A methionine on one of the surface helices of cutinase lay in the middle of this binding site, ringed by side chains of a 113-residue nanobody. Cutinases are enzymes that break down the waxy polyester coat of plants, and this one comes from a fungus of the Sordariomycetes. All structures and changes in binding described here came from a computer model and were not observed in experiments.

Target sequence: MKTAAITTALLAALAAANPIEVRQASGCKAFTLLFARGTTEMGTLGSVVGPSLQTNTQSALGADQVTVEGVSYPADMGGIMSESTGSGPGSVAMANQANSWLQKCPSTKLILTGYSQGGMVVHNAAKKLSGKPIVAAVTFGDPFKGQAVTGVATGKFKSFCATGDSVCSAGGCASSGGCTSTSASGHIGYGSDTKAAASFIKTAVA

Starting nanobody: DVQLQASGGGSVQAGGSLRLSCVASQNVSKFYFSGWYRQVPGSQRERVALIHRDMTEYAGSVEGRFTISRDNAKNSIYLQMNNLKPEDSAVYYCRAFDGRNYWGQGTQVTVSS

Positions are counted straight along each chain, without an antibody numbering scheme. That methionine, the target's M81, belonged to a greasy helical stretch with M77 and I80, followed by the polar S84. The binder's F33, R47, L50, H52, M55, E57 and R95 covered this stretch. Its Y32 and F97 reached a neighbouring hydrophobic patch formed by the target's M120, P143, F144 and V167, while its D98 and N101 met the target's A170 and S84, respectively. In each round, mutations were made in the best design so far, called the parent, and the variant was compared with it.

The first round assessed R95N, in the binder's CDR3, and binding was predicted to be stronger than that of the starting design. The arginine had rested against the target's M81 and hydrogen-bonded to S84. The asparagine made no lasting contact, but the binder's N101, already bonded to the backbone of S84, gained a further hydrogen bond to that residue. Removing a long, charged side chain may have let N101 settle into a better position. R95N was carried forward.

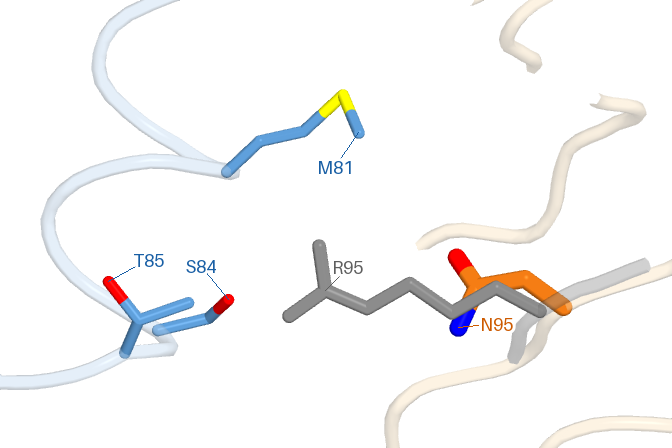
R95N near the target's M81, S84 and T85, with the old side chain in gray, the new one in orange and target residues in blue. The close-ups each come from a single predicted structure, whose polar contacts are dashed; the text goes by what most predictions agree on, which may be fewer bonds.

Introduced into this new parent, L50R in CDR2 produced a large loss in predicted binding. The leucine had nestled against the target's M77 and M81, whereas the arginine variant could not be placed on the target with confidence. A charge is costly to bury between methionines, which is the likely explanation. The leucine stayed.

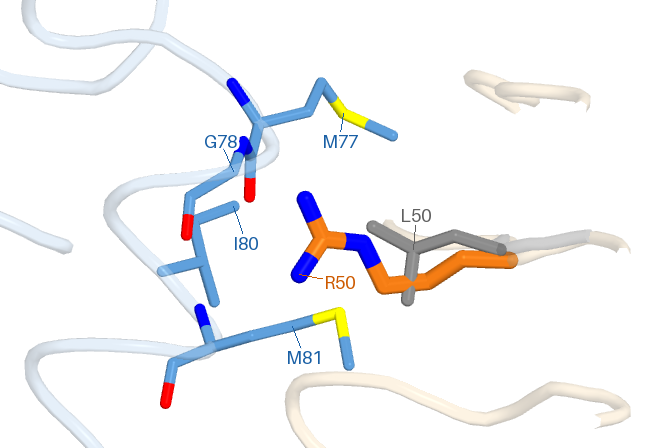
L50R, overlaid on the parent's pose, with the target's M77, G78, I80 and M81.

For L50I, the prediction was no real departure from the parent. Isoleucine touched the same two methionines that leucine had. Taken with the arginine result, this suggested that the position needed hydrophobic bulk but was flexible about where the side chain branched. A tie did not displace the parent, so L50 remained.

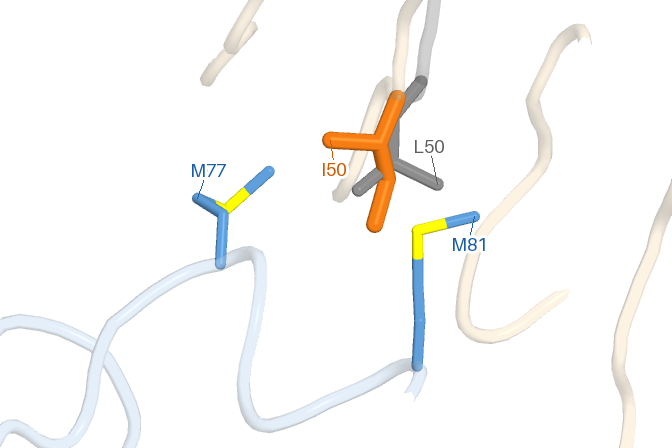
L50I beside the target's M77 and M81.

Next came D98Y, in CDR3, which raised the computed affinity greatly. The aspartate had lain against the target's A170. Tyrosine kept that contact and added a hydrogen bond to S169, although the binder's F97 lost touch with the target's M120. An alanine offers a carboxylate no polar partner, so an uncharged ring was plausibly a much better neighbour. D98Y joined R95N in the parent.

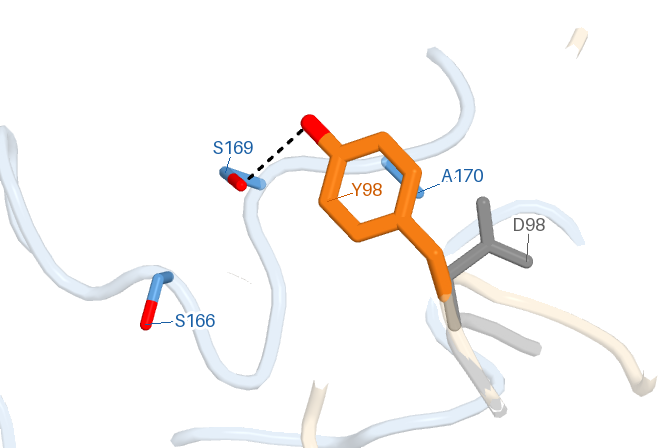
D98Y with the target's S166, S169 and A170.

The binder bearing N101G, also in CDR3, was predicted to hold the target far less well than the parent. The asparagine had supplied hydrogen bonds to the target's S84, including its backbone, and glycine made no steady contact at all. Losing that polar anchor probably accounted for the drop, perhaps along with the extra flexibility that glycine gives a loop. N101 was retained.

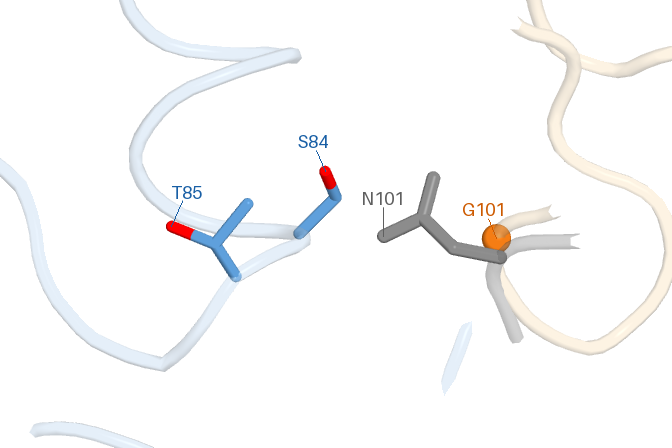
N101G next to the target's S84 and T85.

The following round examined Y32R, in CDR1, and modelled binding was much weaker than the parent's. The tyrosine had sat among the target's I80, M120, P143 and V167, all of them nonpolar. With arginine there was no reliable docked arrangement from which to read new contacts. A pocket like this would be expected to suit a flat ring and to compensate poorly for a buried charge. The mutation was dropped.

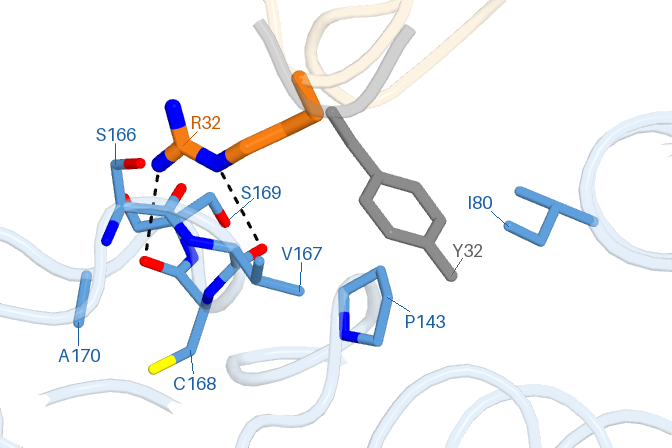
Y32R with the target's I80, P143, S166, V167, C168, S169 and A170.

Placing H52Y in CDR2 produced no net change in predicted binding. Histidine had touched only the target's I80, while tyrosine extended to T39 and M77 as well. The contacts did not explain why this wider reach brought no benefit, a reminder that touching more of the target need not mean holding it more tightly. The parent kept its histidine.

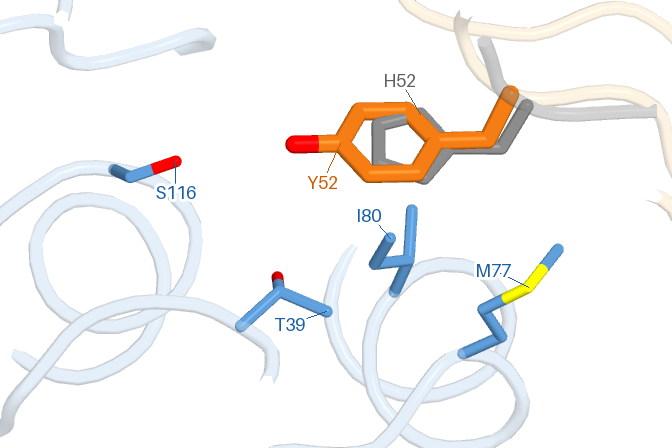
H52Y among the target's T39, M77, I80 and S116.

With F33M, in CDR1, the forecast was a decline from the parent. Phenylalanine had spanned the target's I80, M81 and S84, and methionine reached only the first two. The binder's L50 and M55 also came away from the target's M77, while its F97 and Y98 picked up contacts with M120 and S169, respectively. The rigid ring may have seated the binder on the helix in a way that a flexible chain could not. F33 stayed.

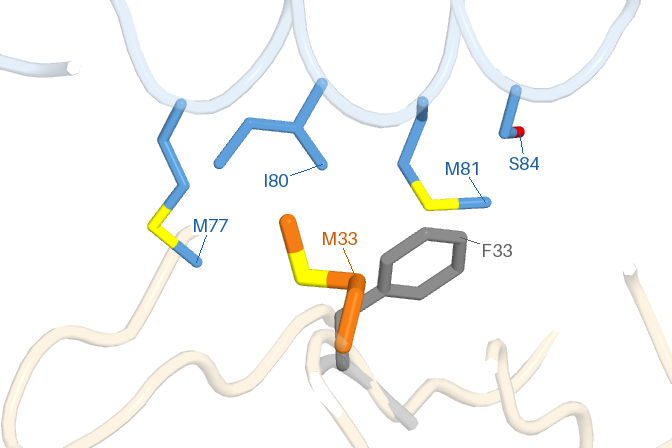
F33M against the target's M77, I80, M81 and S84.

I51Y in CDR2 and F97D in CDR3 were then tried together, and the computed affinity fell sharply. The binder's I51 had made no persistent contact with the target, whereas F97 had lain against S84, P143 and F144. The double mutant had no dependable pose. Putting a carboxylate on a hydrophobic patch was a plausible cause, but a tyrosine at position 51 could also have disturbed the nanobody's own structure, and the two effects could not be separated. Neither mutation was kept.

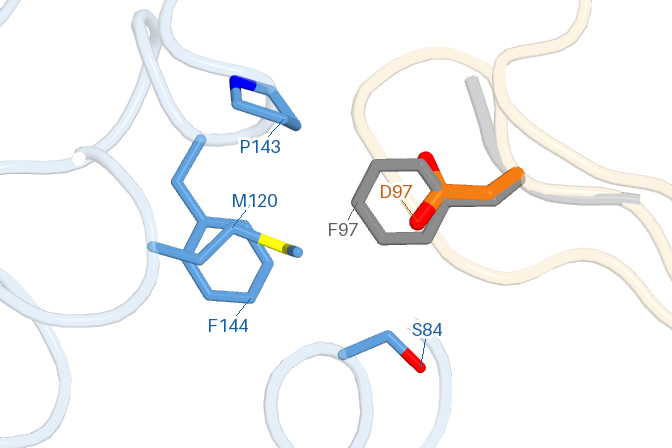
F97D, overlaid on the parent's pose, with the target's S84, M120, P143 and F144.

The binder carrying S29V, in CDR1, was expected to grip the target about as well as the parent. Serine had only grazed the target's S166, and valine did the same. At the rim of the interface, a more hydrophobic side chain apparently had little to bury itself against. The parent was unchanged.

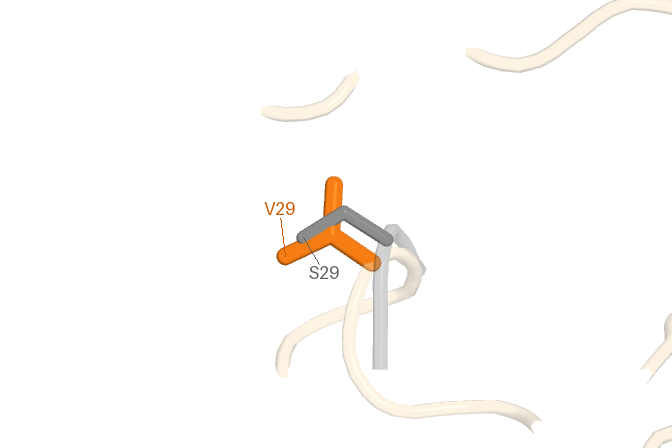
S29V, with no target residue near enough to be drawn.

Another round tested Y98F, whose predicted binding was on par with that of the parent. Phenylalanine preserved the contact with the target's A170 but, lacking a hydroxyl, gave up the hydrogen bond to S169. This helped to interpret D98Y: the earlier gain probably came from the aromatic ring, from removing the negative charge, or from both, with the hydrogen bond adding little. Y98 remained in place.

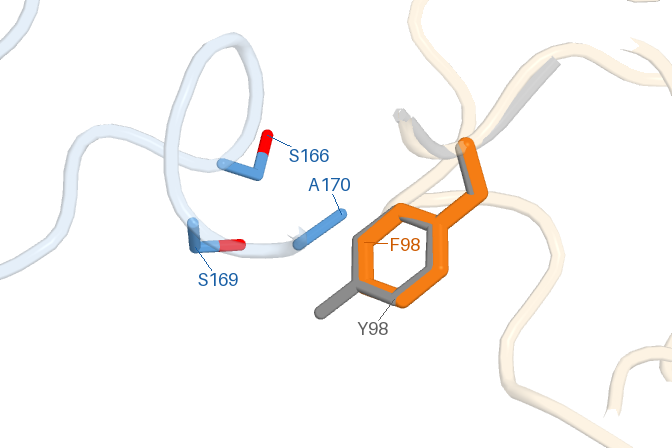
Y98F with the target's S166, S169 and A170.

In the same parent, F97W caused a large drop in modelled binding. Tryptophan touched the target's S84, P143 and F144, just as phenylalanine had. The difference appeared nearby, where the binder's N101 lost its hydrogen bonds to S84. The bigger ring may have pushed CDR3 out of position, which would agree with the heavy cost of N101G. Even a conservative mutation has to be judged by what happens to its neighbours, and this one was discarded.

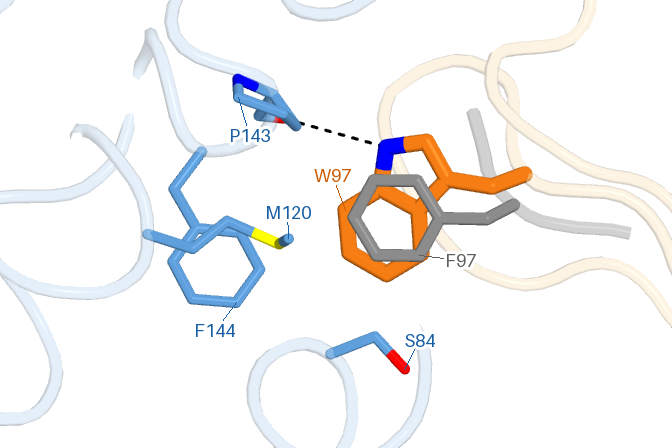
F97W beside the target's S84, M120, P143 and F144.

For R53E, in CDR2, the calculation showed essentially no shift from the parent. Arginine had brushed the target's V167 and H187, and glutamate formed no stable contact. Since even a reversal of charge made little difference, this side chain seemed to contribute little to the interface. R53 was left as it was.

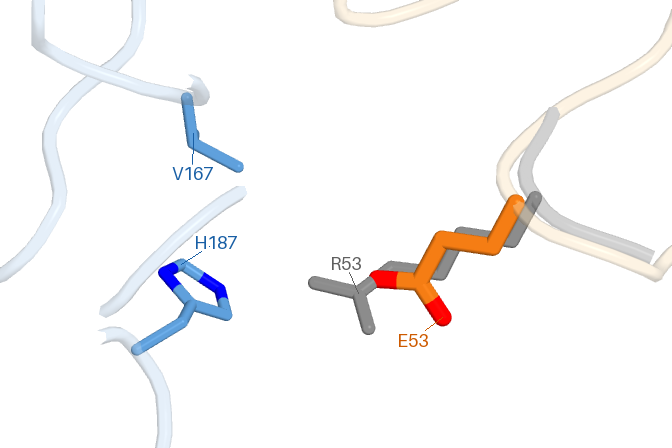
R53E near the target's V167 and H187.

Then came M55F in CDR2 paired with F97N in CDR3, which lowered the predicted affinity steeply. The binder's M55 had touched the target's T40 and M77, and its F97 had covered S84, P143 and F144. No convincing complex emerged for the variant. As with the earlier pair, a polar residue had replaced F97, pointing to a need for that ring, but crowding by the new phenylalanine at position 55 could not be excluded. Both mutations were set aside.

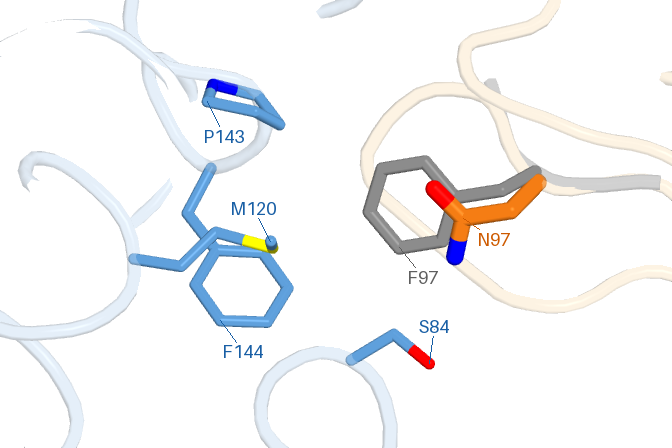
F97N, overlaid on the parent's pose, with the target's S84, M120, P143 and F144.

The binder with K30N, in CDR1, was computed to bind about as tightly as the parent. Lysine and asparagine each only skimmed the target's S166. Like position 29 beside it, this position seemed too peripheral for the change to matter, and the lysine stayed.

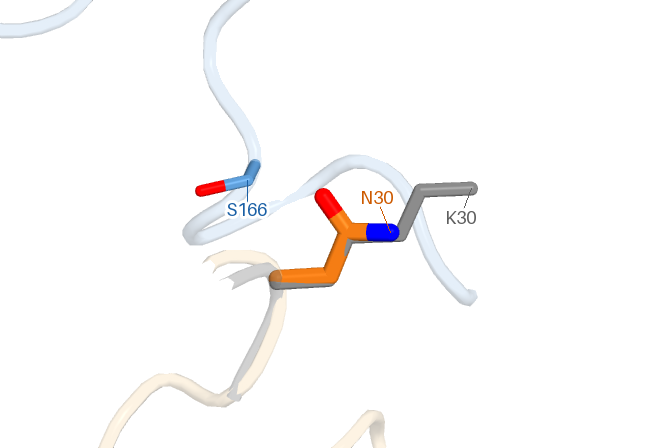
K30N near the target's S166.

The next variant combined H52W and E57D, both in CDR2, and its predicted binding was stronger than the parent's. Where histidine had met only the target's I80, tryptophan also reached T39, M77, V167 and H187. Aspartate touched M77, as glutamate had. The broad indole may have helped by bridging the helix and the loops opposite, which tyrosine had not reached at V167 and H187. However, neither mutation was tested alone, so the gain belonged to the pair. Both were carried forward.

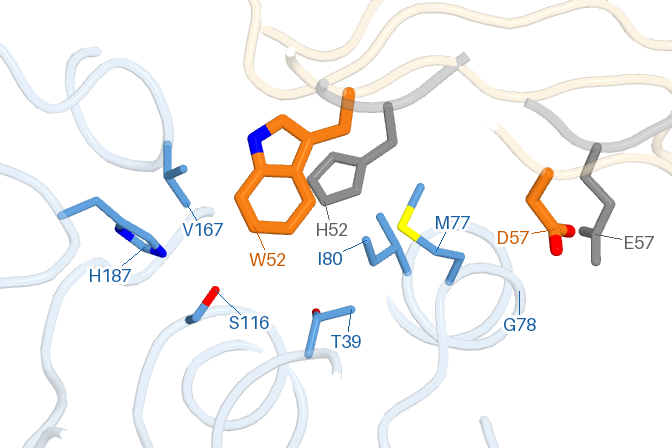
H52W and E57D with the target's T39, M77, G78, I80, S116, V167 and H187.

This variant was the best design overall. It carried H52W, E57D, R95N and D98Y, had a confidently modelled interface, and was predicted to bind far better than the starting nanobody.

Final nanobody: DVQLQASGGGSVQAGGSLRLSCVASQNVSKFYFSGWYRQVPGSQRERVALIWRDMTDYAGSVEGRFTISRDNAKNSIYLQMNNLKPEDSAVYYCNAFYGRNYWGQGTQVTVSS

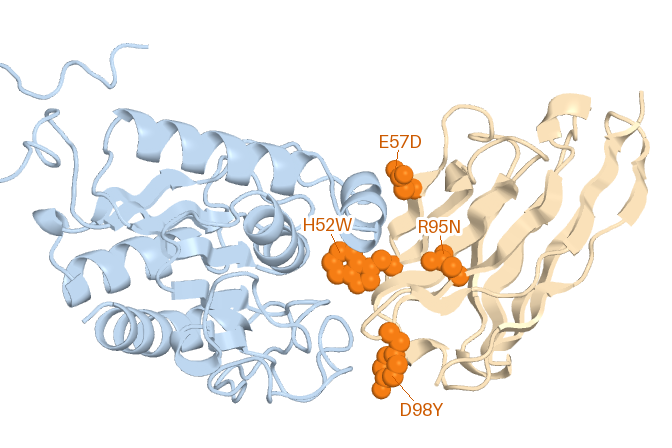
The whole final complex, with the target in pale blue, the binder in pale orange and the side chains that differ from the start as orange spheres.

For this target, the predictions favored a largely hydrophobic binder surface with a well-placed polar anchor. The target's M77, I80 and M81 were best served by phenylalanine at binder position 33 and leucine or isoleucine at 50, with W52 and D57 favored as a pair. The nonpolar patch around P143 suited tyrosine at 32 and phenylalanine at 97, and the target's A170 suited either of those rings at 98. Asparagine at 101 provided the anchor to the target's S84, and asparagine was preferred to arginine at nearby 95. The mutations tried at positions 29, 30 and 53 made little difference. The predictions argued against arginine at 32 or 50, aspartate at 98, methionine at 33, glycine at 101 and the oversized tryptophan at 97. Polar residues at 97 also looked best avoided, although they were only tested alongside other mutations.